The target is the mannosyl-glycoprotein endo-beta-N-acetylglucosamidase-like domain-containing protein from Aquirufa.

Target sequence: MKPIFFFIVLFFQLSAQAFQGTQEKIQRYKPFIDSLSQVYGIPSKLIVGVGICESGFGQSKQSIKQHNYFGLRGKYSRKKKSSFKHYARPEDSMVDFCEVLASKKYYIMLKGNPDAMKWTRAMAKAHYAANAKRWIRLMKKSFTLIN

Starting minibinder sequence: NPLTKAFVRGKGESEKAIAKAQKRARRRRKKLKKELKKAGGKRRRELERAIASIERGLANLALFLEVNREDRRAA

Folding the sequences together gives this model.
Amino acid sequence: MKPIFFFIVLFFQLSAQAFQGTQEKIQRYKPFIDSLSQVYGIPSKLIVGVGICESGFGQSKQSIKQHNYFGLRGKYSRKKKSSFKHYARPEDSMVDFCEVLASKKYYIMLKGNPDAMKWTRAMAKAHYAANAKRWIRLMKKSFTLIN
Amino acid sequence: NPLTKAFVRGKGESEKAIAKAQKRARRRRKKLKKELKKAGGKRRRELERAIASIERGLANLALFLEVNREDRRAA
């Protein structure tokens, strides 16, 4: 799945109000994300960083409606006219994102590694985003937003 | 009440997601414990830290499940 469209638009269009909302949601979900990080061996910074890049960490219209913080896609729904997955809660999208990474070849080599940039580069190499250089640059910026 | 039923069903789906994470974590812990039997030195200490981290995450996910069940009962 390629969540490129939300990534580029959302990241560059965050307003001051959206930034505050992003920080509030990061803090709200931090204990849950840290628990997922521990059980999957995926850095919390990476999980939050992708969520920032894909939805402003719950600030996009789609993430509010669908609880899909990571732009994950599944079967197209004619009723909803979208292939974006819908979740009962944002936590479900966080688990699903970790499961997607856990299905990837690079997960075997990287699980337990705390270096979010190693994960970012591996994801880019595995074509997580169409424009790898832009995605890496935006991920680096997202990491500076995480306290 | 259809809205109440949808709300309760949504909570049940969240429990399934957390259970999936716990199941994967238990498989990872089991594998690391097998590796621990063969390990010494630096590798052994790395495995012990990894297992302890997984156990903390499992305990915290169990707490999230308990809170989720309480919310479902209140609905």
């Amino acid at each position: 799945m390629k969540p490129i469209f939300f990534f580029i638009v959302l990241f560059f269009q965050l307003s001051a109000q959206a930034f505050q909302g992003t920080q509030e949601k990061i803090q709200r979900y931090k204990p849950f994300i840290d628990s997922l990080s521990q059980v999957y061996g995926i850095p919390s910074k990476l999980i939050v960083g992708v969520g920032i890049c894909e939805s402003g960490f719950g600030q996009s219209k789609q993430s509010i409606k669908q609880h899909n913080y990571f732009g994950l896609r599944g079967k197209y729904s004619r009723k909803k006219k979208s292939s974006f997955k819908h979740y009962a809660r944002p936590e479900d999208s966080m688990v699903d994102f970790c499961e997607v990474l856990a299905s990837k070849k690079y997960y075997i080599m990287l699980k337990g590694n705390p270096d979010a940039m190693k994960w970012t580069r591996a994801m880019a190499k595995a074509h997580y985003a169409a424009n790898a250089k832009r995605w890496i640059r935006l991920m680096k910026k997202s990491f500076t937003l995480i306290n | 009440n259809p809205l109440t039923k949808a709300f309760v069903r949504g909570k049940g789906e969240s429990e399934k997601a957390i259970a999936k994470a716990q199941k994967r974590a238990r498989r990872r812990r089991k594998k690391l414990k097998k590796e621990l039997k063969k390990a010494g030195g630096k590798r052994r200490r790395e495995l012990e830290r990894a297992i302890a981290s997984i156990e903390r995450g499992l305990a915290n996910l169990a707490l999230f499940l308990e809170v989720n069940r309480e919310d479902r009962r209140a609905a």

All structures here, and all calls on whether binding rises, falls or holds, are computed rather than measured.

Q: True or false: with K11W, the binder no longer binds the target as well as the starting design.

A: False; it is predicted to bind about as well. The binder's loop residue Lys11 rests against target Arg89, putting two positive charges close together. Tryptophan keeps the contact and removes the charge, so that repulsion probably costs little. The starting sequence remains the working design.

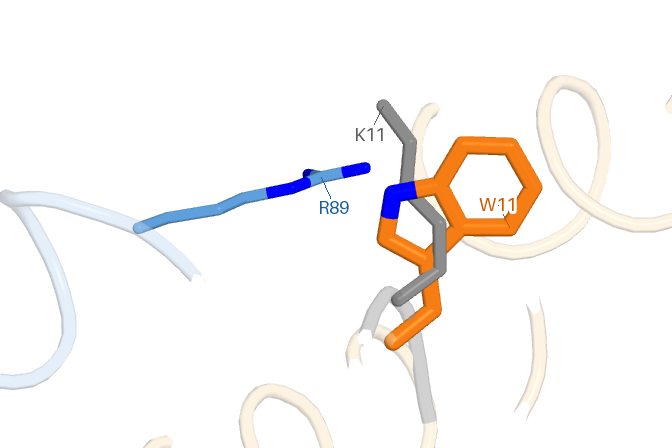
K11W beside target Arg89, with the old side chain in gray, the new one in orange and the target in blue. Only one of the repeated predictions is pictured each time, with dashes for its possible hydrogen bonds; the discussion ignores those that don't recur across predictions.

Q: Can I order G57W without worrying about losing binding?

A: No, predicted binding drops. Gly57, in the binder's second helix, hydrogen bonds through its backbone to target Gln38. With tryptophan there, no reliable bound arrangement emerges. The helix probably lies too close to the target to fit a large ring, and Gly57 stays.

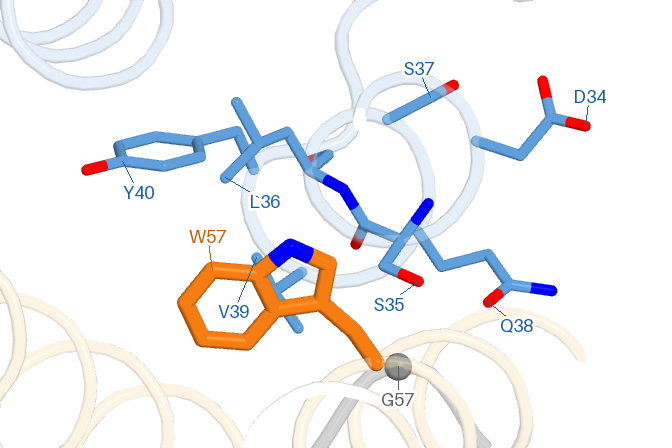
G57W laid onto the earlier design's pose, alongside target residues Asp34 through Tyr40.

Q: Is the variant with A17M and K20E worth pursuing for binding?

A: No, it is expected to bind worse. In the binder's first helix, Ala17 touches target Asp92 and Val95, while Lys20 lies against target Glu99. The variant has no convincing placement on the target. Methionine may crowd the site and glutamate may repel its acidic neighbor, but the two effects cannot be separated. Neither swap is kept.

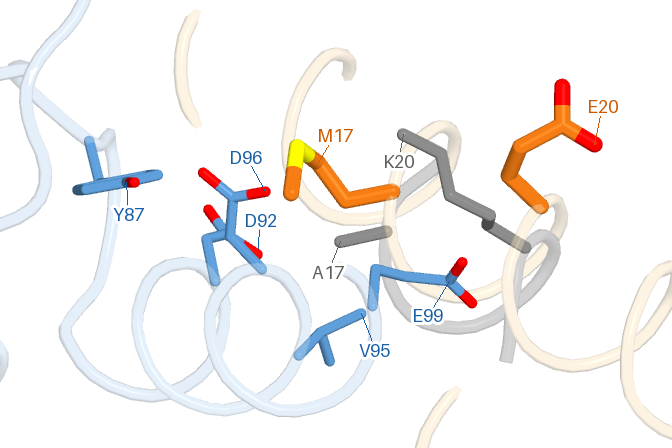
A17M and K20E near target Tyr87, Asp92, Val95, Asp96 and Glu99.

Q: Hypothetically, would L58W make this binder worse at binding the target or better?

A: Worse, by prediction. Leu58 in the binder's second helix only grazes target Val39, yet tryptophan leaves the binding position uncertain. So slight a contact does not explain the loss, though the larger ring might disturb the binder's own packing. Leu58 stays.

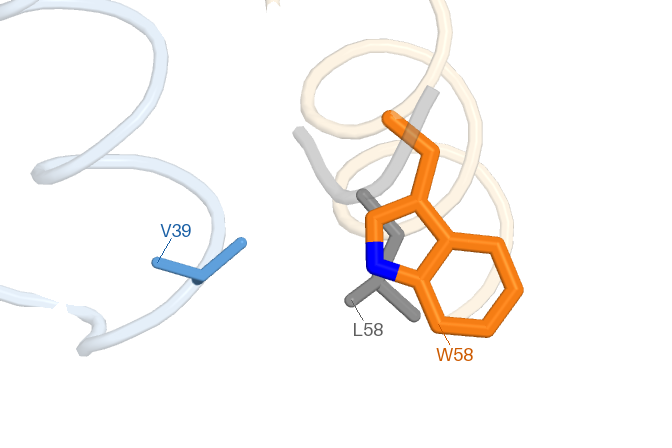
L58W superimposed on the earlier design's pose, near target Val39.

Q: Does the variant with G57V and N68E enhance binding to the target?

A: No, it reduces computed binding. On the binder's second helix, the Gly57 backbone hydrogen bonds to target Gln38, and Asn68 to target Arg89. The variant cannot be placed with confidence and is set aside. Crowding at position 57 would fit both this result and G57W, although N68E may contribute.

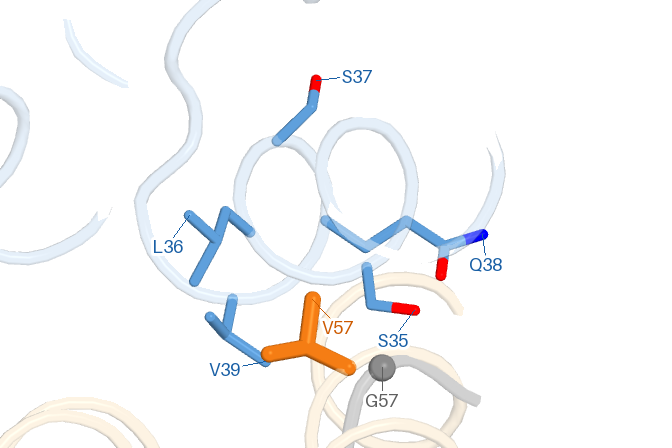
G57V laid onto the earlier design's pose, beside target residues Ser35 through Val39.

Q: True or false: with E13I, the binder no longer binds as well as the working design.

A: False; it is predicted to bind far better. The binder's loop residue Glu13 only brushes target Ala88 and Asp92, whereas isoleucine settles against target Tyr29, Phe32 and Glu91. The likely benefit is that a nonpolar side chain covers an aromatic patch, while a negative charge leaves an acidic neighborhood.

Nearby, binder Gly12 gains a backbone hydrogen bond to target Arg89. Binder Ser14 now touches that arginine and adds a backbone hydrogen bond to target Glu91. The binder's first helix gives up contacts with target Val95, Phe32 and Tyr40. E13I joins the working design.

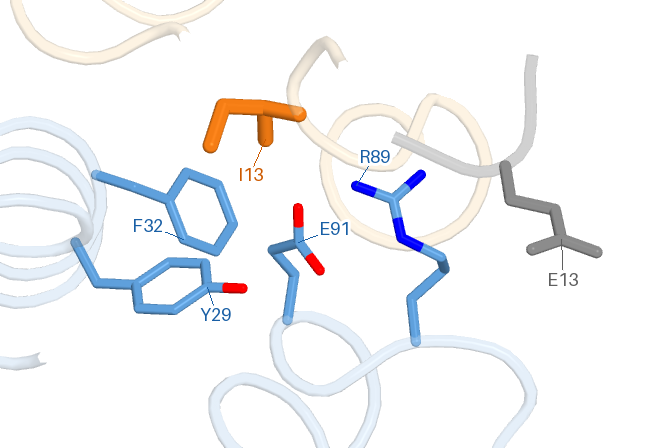
E13I among target Tyr29, Phe32, Arg89 and Glu91, with the old binder laid onto the new pose.

Q: Can I order S14D with F64V without worrying about losing binding?

A: No, expect binding to drop sharply. Aspartate in the binder's loop loses Ser14's hydrogen bond to target Asp92 and brings a negative charge near it. Binder Gly12 also loses its bond to target Arg89. On the second helix, Phe64 covers target Pro31 and Phe32, while the smaller valine reaches only Pro31. Either swap could be responsible, and both are dropped.

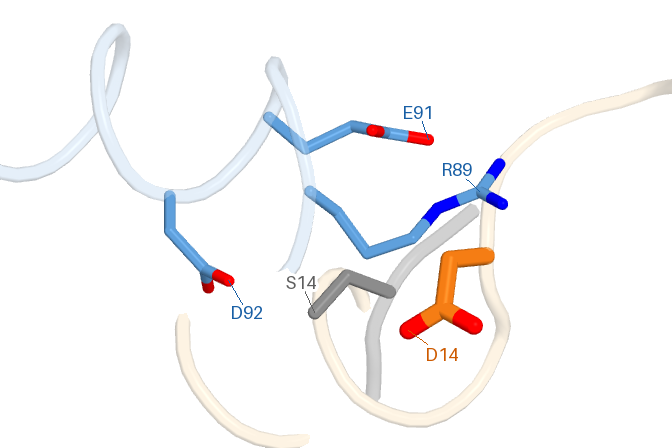
S14D next to target Arg89, Glu91 and Asp92.

Q: Is the N60S variant worth pursuing for binding?

A: No, its modelled binding is far worse. Asn60 in the binder's second helix hydrogen bonds to target Gln38. The variant sits differently on the target, with its serine against target Ala18 and Phe19. Serine may be too short to make the original bond, though that alone hardly explains such a shift. Asn60 stays.

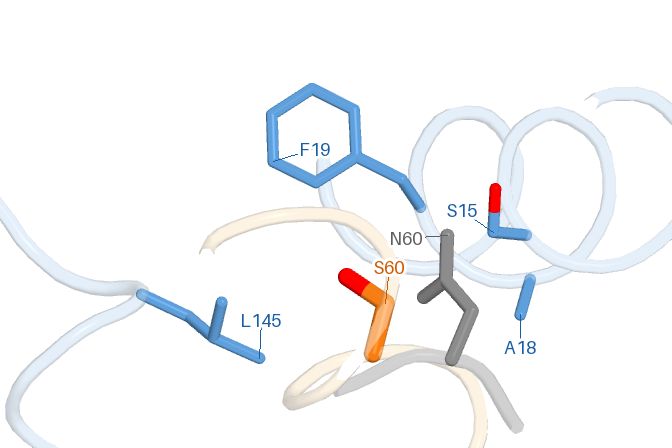
N60S near target Ser15, Ala18, Phe19 and Leu145, with the old binder laid onto the new pose.

Q: Hypothetically, would S14M make binding worse or better?

A: Much worse, according to the prediction. The binder's Ser14 nestles against target Arg89 and Glu91, hydrogen bonding to Glu91 through its backbone and also to target Asp92. Methionine yields no dependable complex. This loop position appears to suit a small, neutral hydrogen bond donor, and serine is retained.

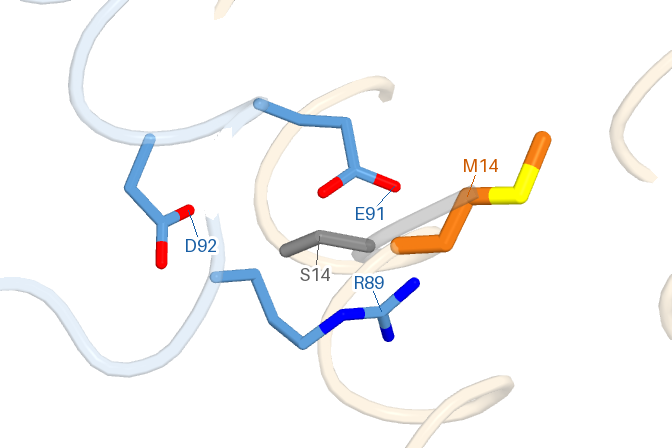
S14M overlaid on the earlier design's pose, with target Arg89, Glu91 and Asp92.

Q: Does the variant with I13Y and R24F enhance binding to the target?

A: Yes, it enhances predicted binding. In the binder's loop, tyrosine keeps isoleucine's contacts with target Tyr29, Phe32 and Glu91, and adds a hydrogen bond to the backbone of target Arg28. On the first helix, phenylalanine gives up Arg24's salt bridge to target Glu99, but still meets target Tyr40 and also reaches Ala102.

Both rings plausibly suit these partly aromatic surfaces, though neither swap is tested alone. The working design takes on both.

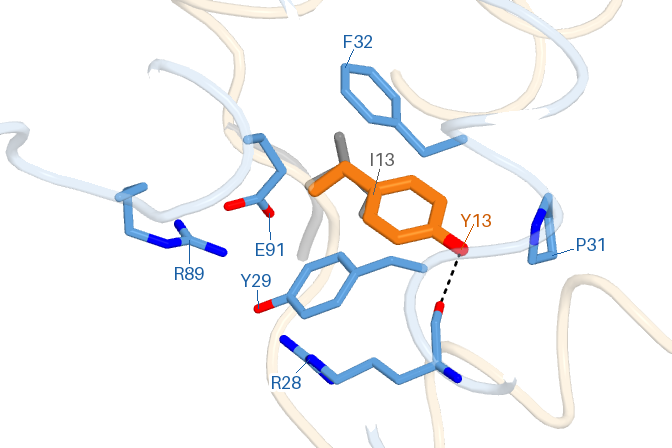
I13Y among target Arg28, Tyr29, Pro31, Phe32, Arg89 and Glu91.

Q: True or false: with I54V, the binder no longer binds as well as the working design.

A: False; computed binding is about the same. Isoleucine and valine alike only skim target Gln38 and Val39 from the binder's second helix, so trimming a carbon probably matters little. Binder Asn60 picks up a hydrogen bond to target Gln38, a contact that comes and goes between designs, with no clear benefit. Ile54 stays.

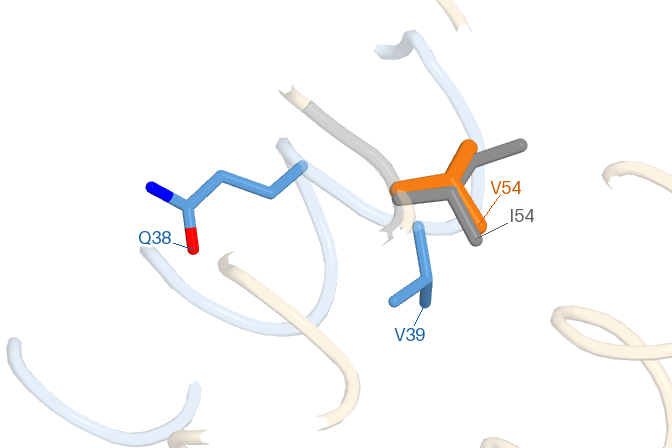
I54V beside target Gln38 and Val39.

Q: Can I order L61Q without worrying about losing binding?

A: No, binding is predicted to fall steeply. Leu61 on the binder's second helix lies against target Phe32 and Ser35, and the glutamine variant finds no well-defined place to bind. A polar amide may be a poor substitute for leucine in packing against the target or within the binder itself. Leu61 stays.

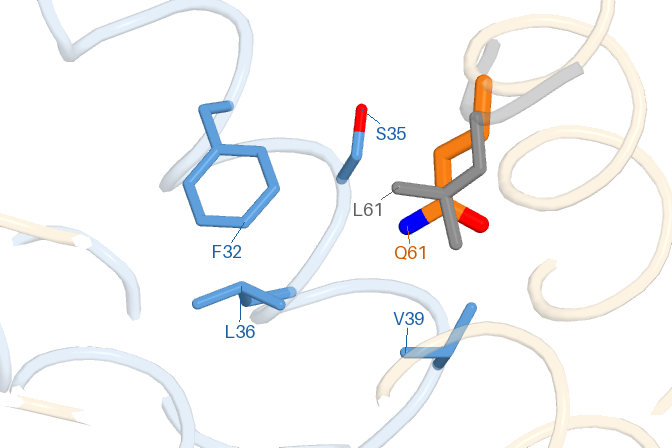
L61Q laid onto the earlier design's pose, near target Phe32, Ser35, Leu36 and Val39.

Q: Is the A17K variant worth pursuing for binding?

A: No, it is expected to bind far worse. In the working design, Ala17 on the first helix touches target Glu91. Lysine instead meets target Asp92 and Val95 and forms a salt bridge with Asp96.

Some other contacts appear too, but binder Gly12 loses its bond to target Arg89, and binder Tyr13 loses its hold on target Arg28 and Tyr29. The long side chain seems to push the loop out of place, at a cost the salt bridge cannot repay. Ala17 stays.

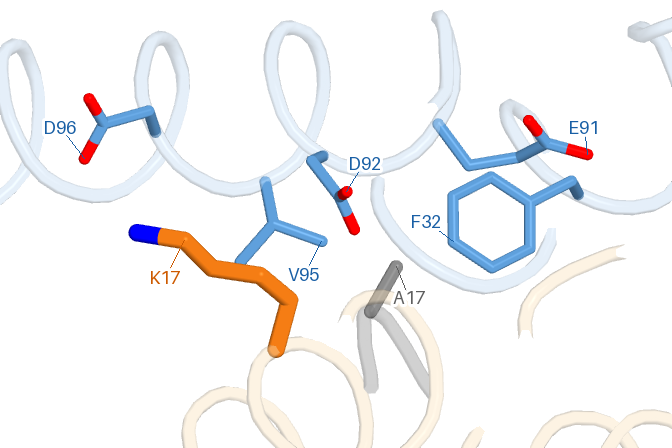
A17K with target Phe32, Glu91, Asp92, Val95 and Asp96.

Q: Hypothetically, would F64M make this binder worse or better?

A: Neither, as modelled. From the binder's second helix, methionine covers target Pro31 and Phe32 just as phenylalanine does, suggesting that nonpolar reach matters more than a ring. Binder Asn60 gains its bond to target Gln38, and binder Lys31 no longer sits near the like charge of target Lys111, without a net gain. The working design keeps Phe64.

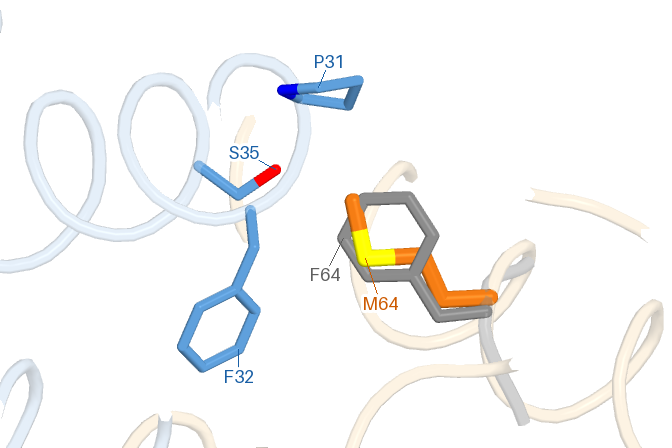
F64M beside target Pro31, Phe32 and Ser35.

Q: Does the variant with Y13R and S14H enhance binding to the target?

A: No, it greatly reduces predicted binding. Arginine in the binder's loop abandons all of Tyr13's contacts and rests on target Ala88. Histidine keeps most of Ser14's contacts but loses the backbone bond to target Glu91. Binder Gly12 lets go of target Arg89, and the first helix trades some contacts for others. Uncovering the target's aromatic patch is a plausible cause, although histidine's bulk may also matter. Neither swap is kept.

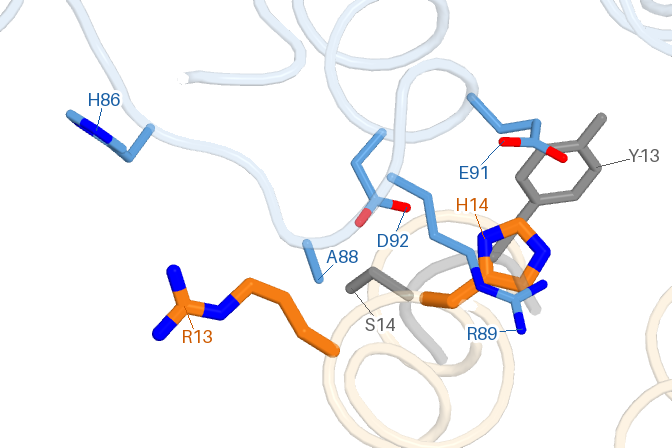
Y13R and S14H near target His86, Ala88, Arg89, Glu91 and Asp92, with the old binder laid onto the new pose.

Q: True or false: with R9K, the binder no longer binds as well as the working design.

A: False; binding is expected to hold steady. Neither side chain makes a lasting contact with the target from this binder loop position, and the swap preserves the positive charge. Arg9 stays.

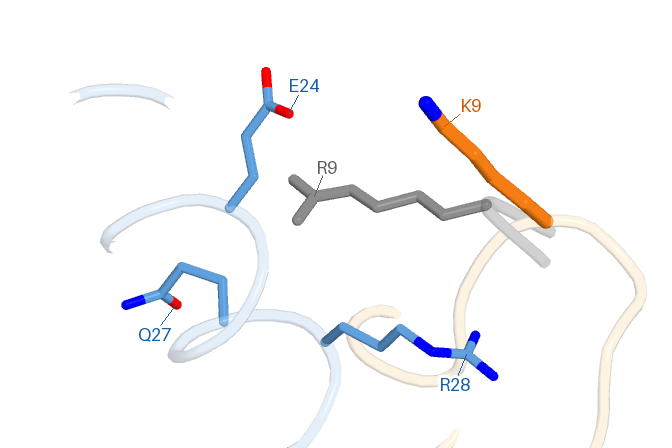
R9K with target Glu24, Gln27 and Arg28.

Q: Can I order F7Q without worrying about losing binding?

A: Yes, binding is predicted to improve. The binder's loop residue Phe7 has no consistent target contact, and glutamine only brushes target Pro31, so the benefit is probably indirect. Binder Val8 now rests on target Pro31, and binder Asn60 hydrogen bonds to target Ser35 and Gln38, while binder Leu61 loses its contacts with target Phe32 and Ser35. A polar residue here may let the loop and helix settle differently. F7Q is carried forward.

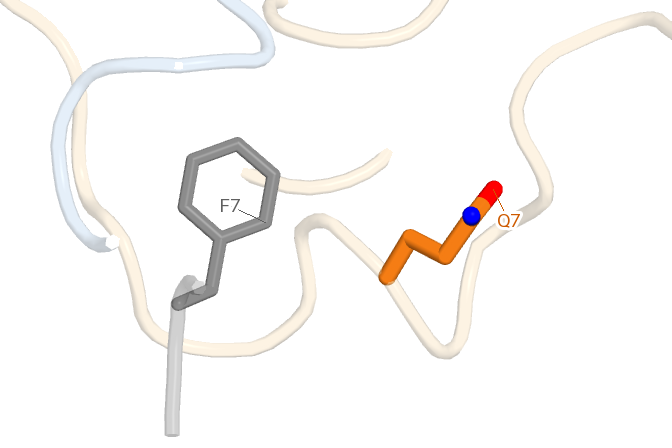
F7Q with the old binder laid onto the new pose and no target residue close enough to draw.

The best design overall carries F7Q, E13Y and R24F relative to the start. It is predicted to bind far better than the starting design, with a confidently modelled interface.

Final sequence: NPLTKAQVRGKGYSEKAIAKAQKFARRRRKKLKKELKKAGGKRRRELERAIASIERGLANLALFLEVNREDRRAA

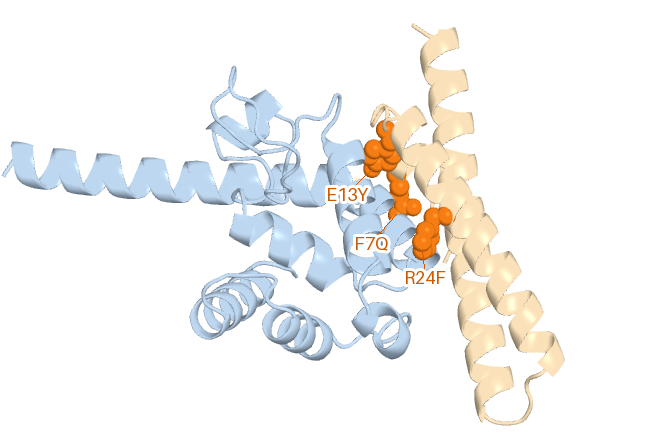
The whole final complex, with the target in pale blue, the binder in pale orange and the side chains that differ from the start as orange spheres.

The predictions favor a binder that covers the target's exposed nonpolar patches and surrounds them with hydrogen bonds. The clearest preference is at binder position 13, where isoleucine or tyrosine lies against target Tyr29 and Phe32, and tyrosine also bonds to the backbone of target Arg28. Small neighbors complete this region: binder Gly12 bonds to target Arg89, while binder Ser14 and Ala17 fit against target Glu91 and Asp92. Earlier in the loop, glutamine is favored over phenylalanine at position 7.

On the binder's helices, the favored design sets Phe24 against target Tyr40, Ala102 and Tyr107, though its gain is seen only together with Tyr13. It keeps Gly57 close to target Gln38, Asn60 as a hydrogen bond partner for target Ser35 and Gln38, and a nonpolar leucine at 61. Either phenylalanine or methionine at binder position 64 serves to cover target Pro31 and Phe32.

The predictions argue against bulky side chains at binder positions 14, 17 and 57, tryptophan at 58, serine at 60, glutamine at 61 and, probably, either charge at 13. Conservative swaps at the edge of the site change little, and a new salt bridge is a poor trade if it costs the loop its contacts.